The target is an ABC transporter from Actinomycetota, possibly just one of its domains.

Target sequence: MGGVTTSSDSRGLVLLDSVEIAYSREGSKIADVAVQSTTLRIEAGSFTALLGPSGCGKSSVLRAIAGFVEPRSGSVFLDSAPVHRPGRDRAVVFQQYALLPWLTARGNVEFALHGSGLDGASRRARALELLNSVGLEHAADRRPDELSGGMQQRVSIARALATEPAVLLMDEPFGALDAITRSTMQELISAIWKATGVTMVFVTHDVDEALYLGQRIVLMAANPGRLVDDHDLRGVSDSDRASIRNQIIAQLGGH

Starting binder: GPTFIKQEDYPDYTLRIYAKRKKDYIAVLIKYKSGKKKQDFIILFDLEGNPLQFAMAEELSFLL

Computed backbone of the complex, before any changes:
Amino acid sequence: MGGVTTSSDSRGLVLLDSVEIAYSREGSKIADVAVQSTTLRIEAGSFTALLGPSGCGKSSVLRAIAGFVEPRSGSVFLDSAPVHRPGRDRAVVFQQYALLPWLTARGNVEFALHGSGLDGASRRARALELLNSVGLEHAADRRPDELSGGMQQRVSIARALATEPAVLLMDEPFGALDAITRSTMQELISAIWKATGVTMVFVTHDVDEALYLGQRIVLMAANPGRLVDDHDLRGVSDSDRASIRNQIIAQLGGH
Amino acid sequence: GPTFIKQEDYPDYTLRIYAKRKKDYIAVLIKYKSGKKKQDFIILFDLEGNPLQFAMAEELSFLL
């Protein structure tokens, strides 16, 4: 069966091509270089953990992919198109939930569905579907102040998925959660990734979180912000994973 | 950065609206009046008013 593939069937390819990120400081002649010139390819549908200490530039890399920050030099591409601005194809989940407090859980997800082309009844149905995918259909009519932190983060994830993004960017999304809730949320994210095939970029400073979630760990160091290692975890034995863990911990201790 | 456009006052919050027309987005900063129980946040919209992103203000205030 030799059908011709006429479209890109891989959605969510991210390329940072010689990207340098710097911020201007008030009253200073010298820009703060957050990330040295970096080339990084993130395959469509992959799960990459971006790991490093505070101040290493991992959030700046995420911001550049999201289109919140323009690189000082180089370019970011999504599916070969340059990224210049925020867009619905790259959704960001932050540690703080930023839910609209006057809306229910369903209302928060419905709000993100504006611009989808769906009519109101279809947006309501889709919002419930998304809440079901994060285990919260039963709480759809609760407002944020009636939800636990873990439930609020589930709503924010459902809201982020509402735009059907090519890339889901997560910036330490579980840092405010207790250990049991955090583990449950990590399992949820893994299940969503497997079910949707969305490209995941997960920014964390937690080595064990990166090892648990990522197919790949891209390790960053600070002063200056830079990529220092790149570990492919696919097909790696348990003993080799332990060795990689020890190597990463040693590298983080040296920064 | 985006240009300040206007402020709108409501009983419990203030909206500060900024536009960056060359980058095709509007930023709305929502500042709560009632104090420390609620943190300020930002919604980004496209020029047609469709939401693009939600964040606490400290995550995206560098845009403003």

All structures and binding outcomes here come from computation, and none has been measured.

Problem. In the binder, K23 forms a salt bridge with target E70, K38 has no steady partner, and L60 touches target F68. What do K23P, K38R and L60A do?

Solution. Computed binding goes up, and this mutant becomes the incumbent. P23 lies against target F68 and R85, R38 reaches target P101, and A60 loses its contact. Proline may stiffen its loop while offering a nonpolar surface, but the three mutations share the credit.

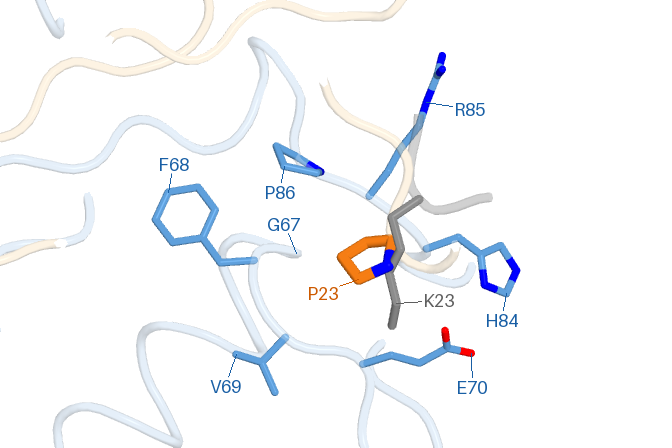
K23P near target F68, E70 and R85, with the old side chain gray, the new one orange and target residues blue. In every panel, a dashed line is a polar contact in that particular model; some don't hold up in repeat predictions, and the text doesn't count them.

Problem. Binder A55 rests on target F94, M56 on target Q96 and A98, and L63 on target F68. How do A55W, M56L and L63M fare?

Solution. Predicted binding is far weaker, so the incumbent stays. W55 adds target F68 and the other two keep their partners, but binder E59 loses its hydrogen bond to the target Q95 backbone. The bulky tryptophan may displace the neighboring loop.

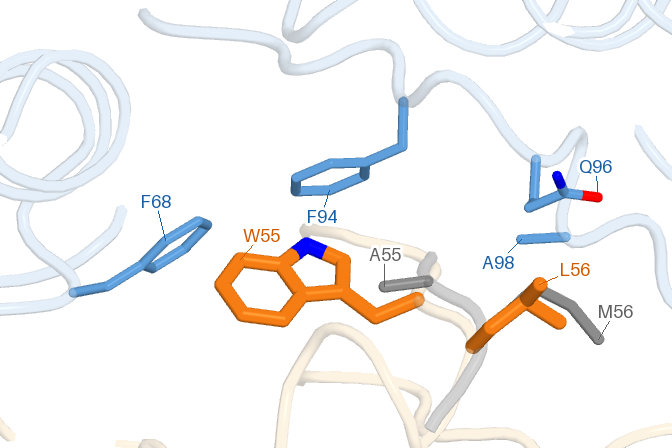
A55W and M56L with target F68, F94, Q96 and A98.

Problem. Binder Q53 hydrogen-bonds to the backbone of target R90 and V92, E58 grazes target Q96, and E59 bonds to the target backbone at Q95 and Q96. What follows from Q53I, E58Q and E59D?

Solution. The set is predicted to be neutral and is not kept. I53 gives up its hydrogen bonds but touches target F68, V92 and F94, while Q58 still grazes Q96 and D59 retains the Q96 bond. Nonpolar contact may offset the lost bonds.

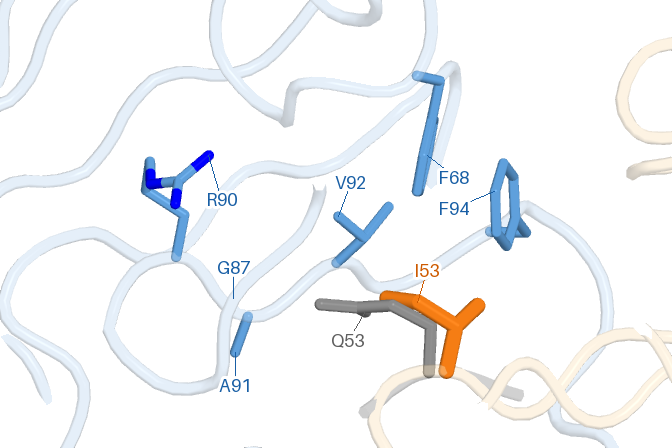
Q53I among target F68, R90, V92 and F94.

Problem. Binder K33 has no steady target contact, and E58 only brushes target Q96. What about K33E with E58D?

Solution. The pair is predicted to strengthen binding and gives a new incumbent. D58 hydrogen-bonds to target Q96, and binder Y32 now meets target P101 and W102, though E33 itself finds no partner. The shorter acid may be better placed, but neither mutation is tested alone.

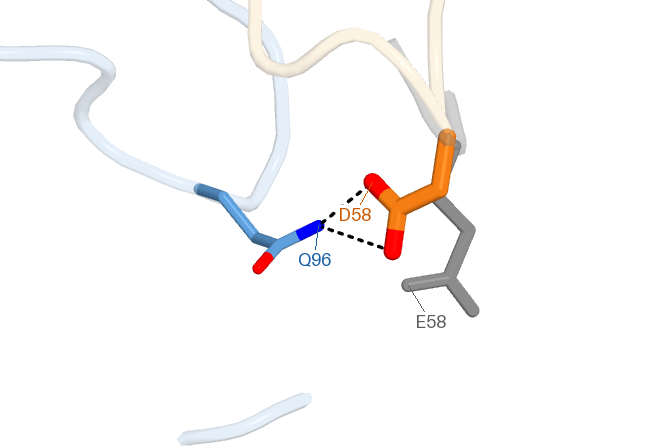
E58D beside target Q96.

Problem. Binder Y25 touches target P86, F41 spans target A98 to P101, and L52 lies along target P86 to R88. What happens with Y25E, F41L and L52I?

Solution. Computed binding rises, and all three are carried forward. E25 keeps target P86, I52 keeps P86 and G87, and L41 meets A98, P101 and W102. Binder Y13 and L15 also reach target W102, suggesting that the smaller leucine lets nonpolar side chains gather around that ring.

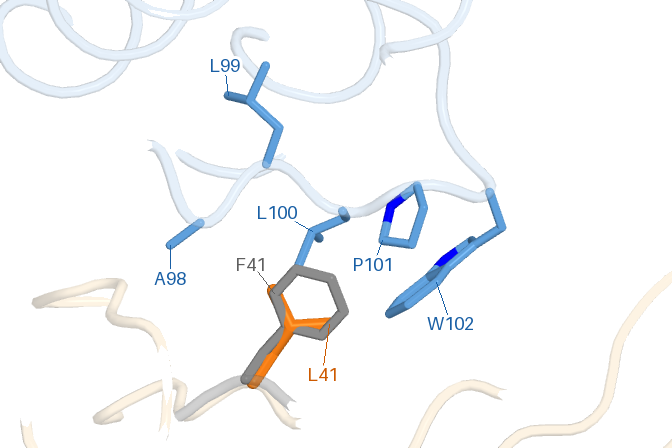
F41L against target A98 to W102.

Problem. Binder P51 touches target F111, A112 and H114, E59 bonds to the backbone of target Q95 and Q96, and L63 touches target F68. What is the effect of P51L, E59P and L63F?

Solution. They are predicted to be strongly deleterious and are discarded. L51 loses target H114, while P59 and F63 have no steady contacts. Removing one proline and adding another probably reshapes both loops, and proline cannot donate a hydrogen bond.

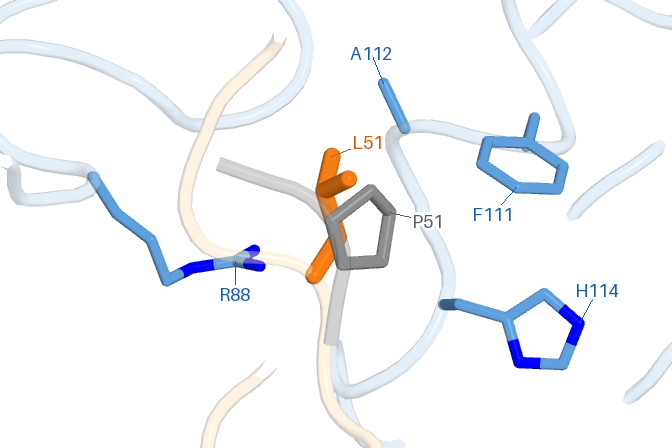
P51L with target R88, F111, A112 and H114.

Problem. Binder E25 touches target P86, I52 touches target P86 and G87, and K37 pairs with target D145. What do E25Y, K37V and I52L change?

Solution. Predicted binding hardly moves, and the incumbent stands. Y25 keeps target P86, L52 regains target R88, and V37 loses the salt bridge. Since undoing two of the incumbent's latest mutations costs so little, F41L is the likeliest source of that gain.

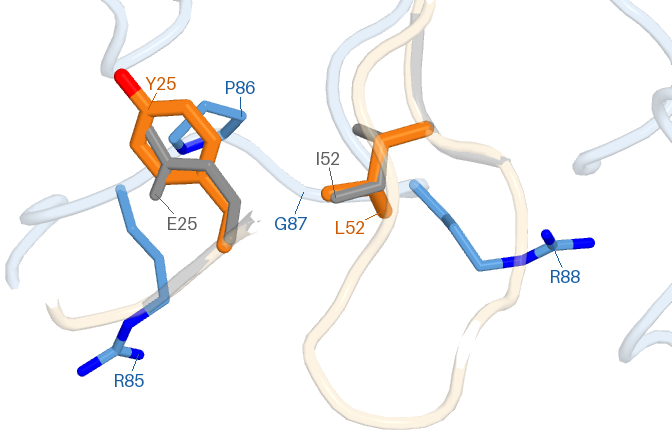
I52L and E25Y along target R85 to R88.

Problem. Binder Q53 contacts target F68, V92 and F94, A55 also meets F94, and L63 meets F68. Where do Q53E, A55V and L63N lead?

Solution. Computed binding goes down, so they are dropped. E53 loses target F94 but still bonds to the V92 backbone, V55 stays on F94, and polar N63 leaves F68. Binder E59 again loses target Q95, hinting that even valine crowds position 55.

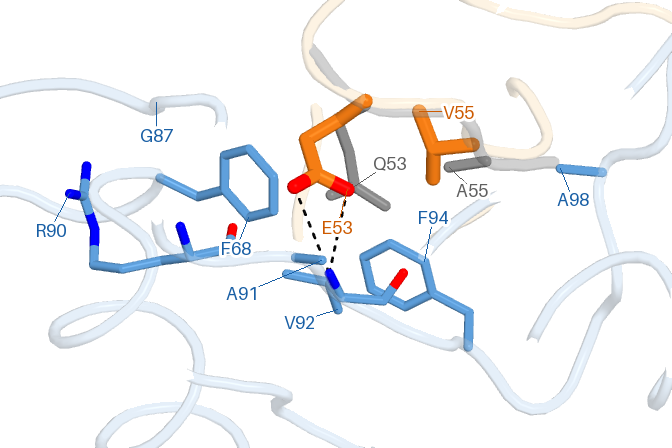
Q53E and A55V near target F68, V92 and F94.

Problem. Binder Y13 touches target W102, K37 pairs with target D145, and Q53 bonds to the target V92 backbone. How does a mutant with Y13H, K37D and Q53D compare?

Solution. Predicted binding is about the same, and the incumbent remains. H13 keeps target W102, D37 loses the salt bridge, and D53 keeps the V92 bond but not its contact with F94. Binder D12 gains a salt bridge to target R143. An acid seems tolerable at 53, pointing to A55V or L63N in the previous mutant.

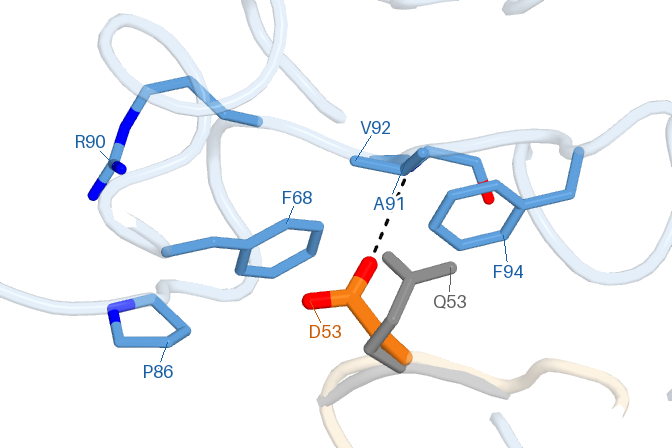
Q53D near target F68, V92 and F94.

Problem. Binder D24 forms a salt bridge with target R85, D58 bonds to target Q96, and F62 touches target R63, F68 and F94. What results from D24E, D58M and F62M?

Solution. Computed binding holds level, and nothing is adopted. E24 touches target R85 without the bridge, M58 loses its partner, and M62 keeps target R63 and F68. Methionine apparently substitutes for the ring, and neither lost polar interaction looks essential.

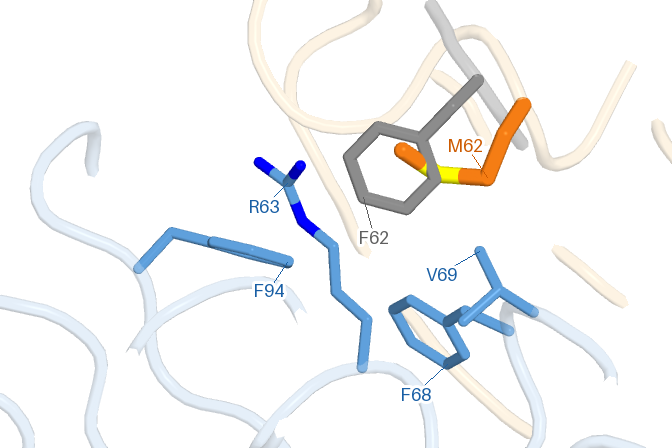
F62M with target R63, F68, V69 and F94.

Problem. Binder E25 touches target P86, A27 has no steady target contact, and Q39 rests on target P101. What do E25Y, A27V and Q39E bring?

Solution. They are predicted to weaken binding and are set aside. Y25 keeps target P86, V27 finds no partner, and E39 only skims target L99 and P101. Binder Y13 and L15 both lose target W102. E25Y was tolerated earlier, so the other mutations more likely disturb this nonpolar cluster.

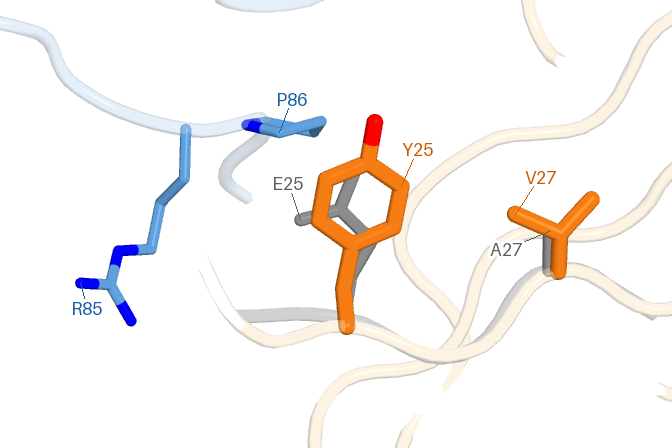
E25Y and A27V, shown with target R85 and P86.

Problem. Binder N50 touches target G115, Q53 bonds to the target V92 backbone, and A60 grazes target F94. What about N50D, Q53R and A60T?

Solution. Predicted binding is weaker, leaving the incumbent in place. D50 keeps target G115, T60 settles on F94, and R53 bonds to the R90 backbone instead of V92. Binder P51 loses target A112. Arginine may be too long here, though the contacts single out no cause.

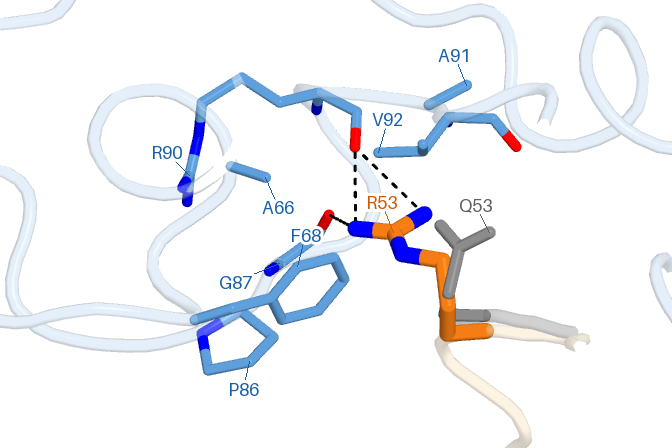
Q53R among target F68, R90, A91 and V92.

Problem. Binder D24 pairs with target R85, F45 touches target F111, and L63 touches target F68. How do D24S, F45E and L63F fare?

Solution. The combination is predicted to be neutral and is not retained. S24 hydrogen-bonds to target R85, F63 stays on F68, and E45 loses F111. Other binder residues also cover target F111, which may make F45 dispensable. L63F being tolerated here points to P51L or E59P in the earlier large loss.

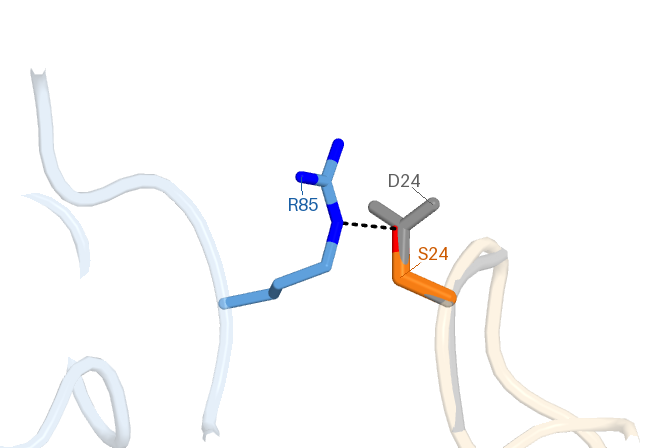
D24S beside target R85.

Problem. Binder Y32 touches target P101 and W102, E59 bonds to the target Q95 and Q96 backbone, and F62 meets target R63, F68 and F94. What follows from Y32M, E59I and F62E?

Solution. Computed binding falls, and the incumbent stays. M32 keeps both partners, I59 trades its bonds for a backbone bond to target R63, and E62 forms a salt bridge with that arginine but loses F94. The new pairing probably cannot repay the lost bonds and nonpolar cover.

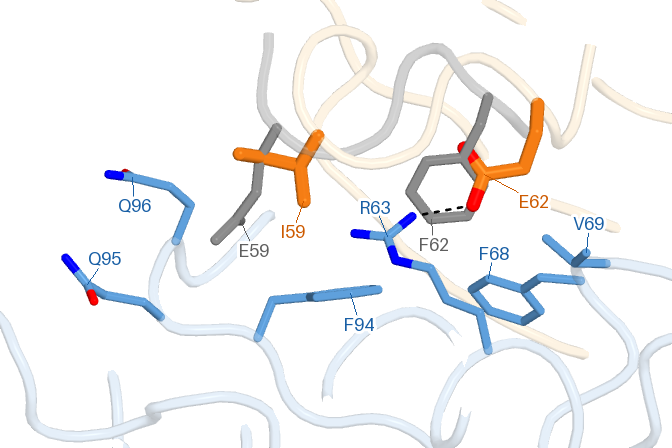
E59I and F62E near target R63, F68, F94, Q95 and Q96.

Problem. Binder K37 pairs with target D145, and I52 lies on target P86 and G87. What do K37S and I52L do?

Solution. Predicted binding is essentially unchanged, so neither is kept. S37 loses the salt bridge, and L52 adds target R88. Three replacements of K37 have now appeared in neutral mutants, suggesting that its bridge contributes little.

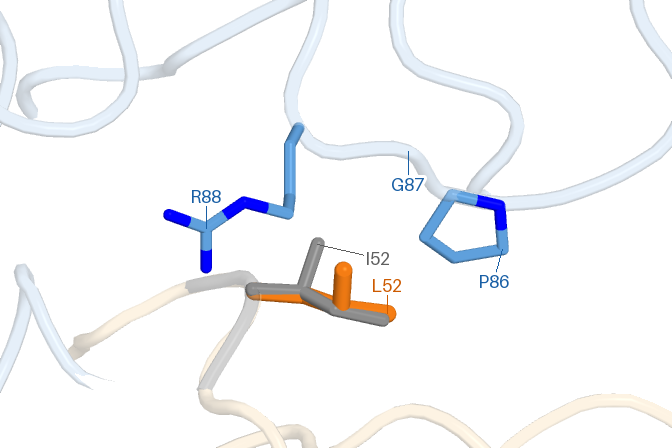
I52L along target P86, G87 and R88.

Problem. Binder Y13 touches target W102, A55 touches target F94, and D58 bonds to target Q96. What happens with Y13T, A55M and D58Q?

Solution. The mutant is predicted to bind more weakly and is dropped. T13 loses target W102, Q58 only brushes Q96, and M55 adds F68. As with every enlargement of A55, binder E59 loses target Q95, so crowding is again plausible, although the missing ring at 13 may also matter.

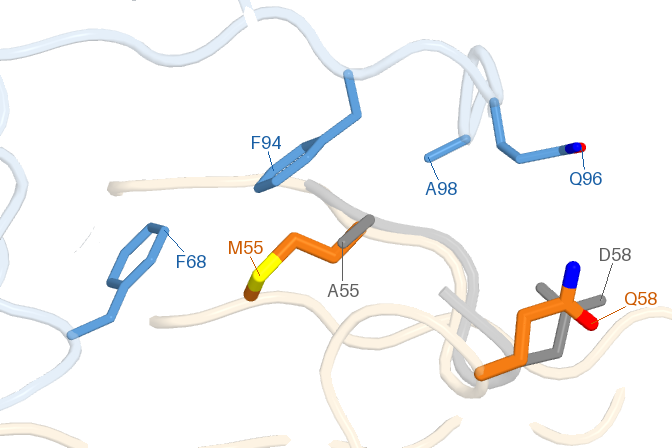
A55M and D58Q with target F68, F94, Q96 and A98.

Problem. Binder F54 sits against target F111, A112 and R159, and M56 against target Q96 and A98. What is the effect of F54Y and M56V?

Solution. Computed binding stays about level, and the incumbent is retained. Both new residues keep the same partners, suggesting room for a hydroxyl at 54 and tolerance of a shorter nonpolar side chain at 56.

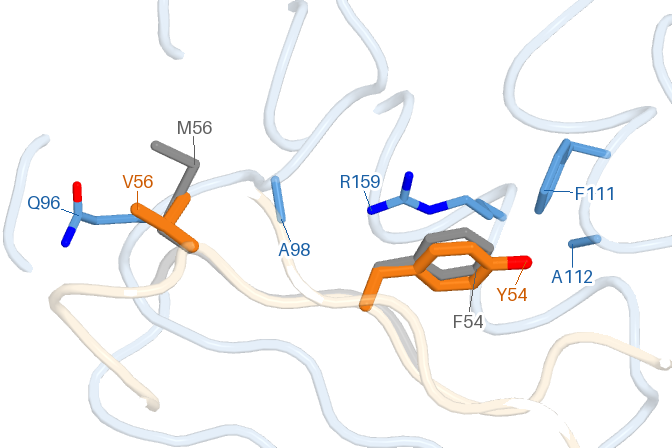
F54Y and M56V with target Q96, A98, F111, A112 and R159.

The best design carries K23P, Y25E, K33E, K38R, F41L, L52I, E58D and L60A. Its predicted binding is far stronger than that of the starting binder, and its modelled interface is confident.

Final binder: GPTFIKQEDYPDYTLRIYAKRKPDEIAVLIKYESGKKRQDLIILFDLEGNPIQFAMADEASFLL

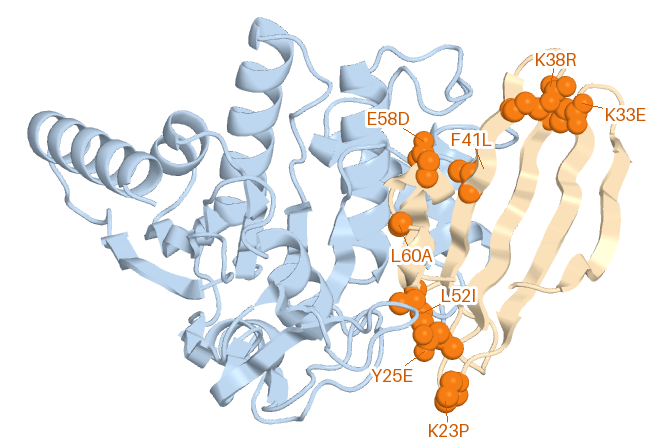
The final complex, with the target pale blue, the binder pale orange and side chains that differ from the start as orange spheres.

For this target, the predictions favor a largely nonpolar binder face. Target P101 and W102 suit a cluster of leucine at binder position 41, a ring at 13, and L15, Y32 and Q39. Target F111 is covered by binder I43, P51 and an aromatic residue at 54, while target F68 and F94 suit nonpolar side chains at 62 and, for F68, at 63.

The predictions also favor leucine or isoleucine at binder position 52, alanine at 55, a nonpolar residue at 56, and an acid at 59 that can bond to the target Q96 backbone. Position 53 accepts glutamine, isoleucine or aspartate, and the salt bridges from 24 and 37 appear optional. The changes to avoid, though each was tested only alongside others, are enlarging 55, replacing P51, putting proline or isoleucine at 59, arginine at 53 or glutamate at 62, and thinning the cluster around target W102.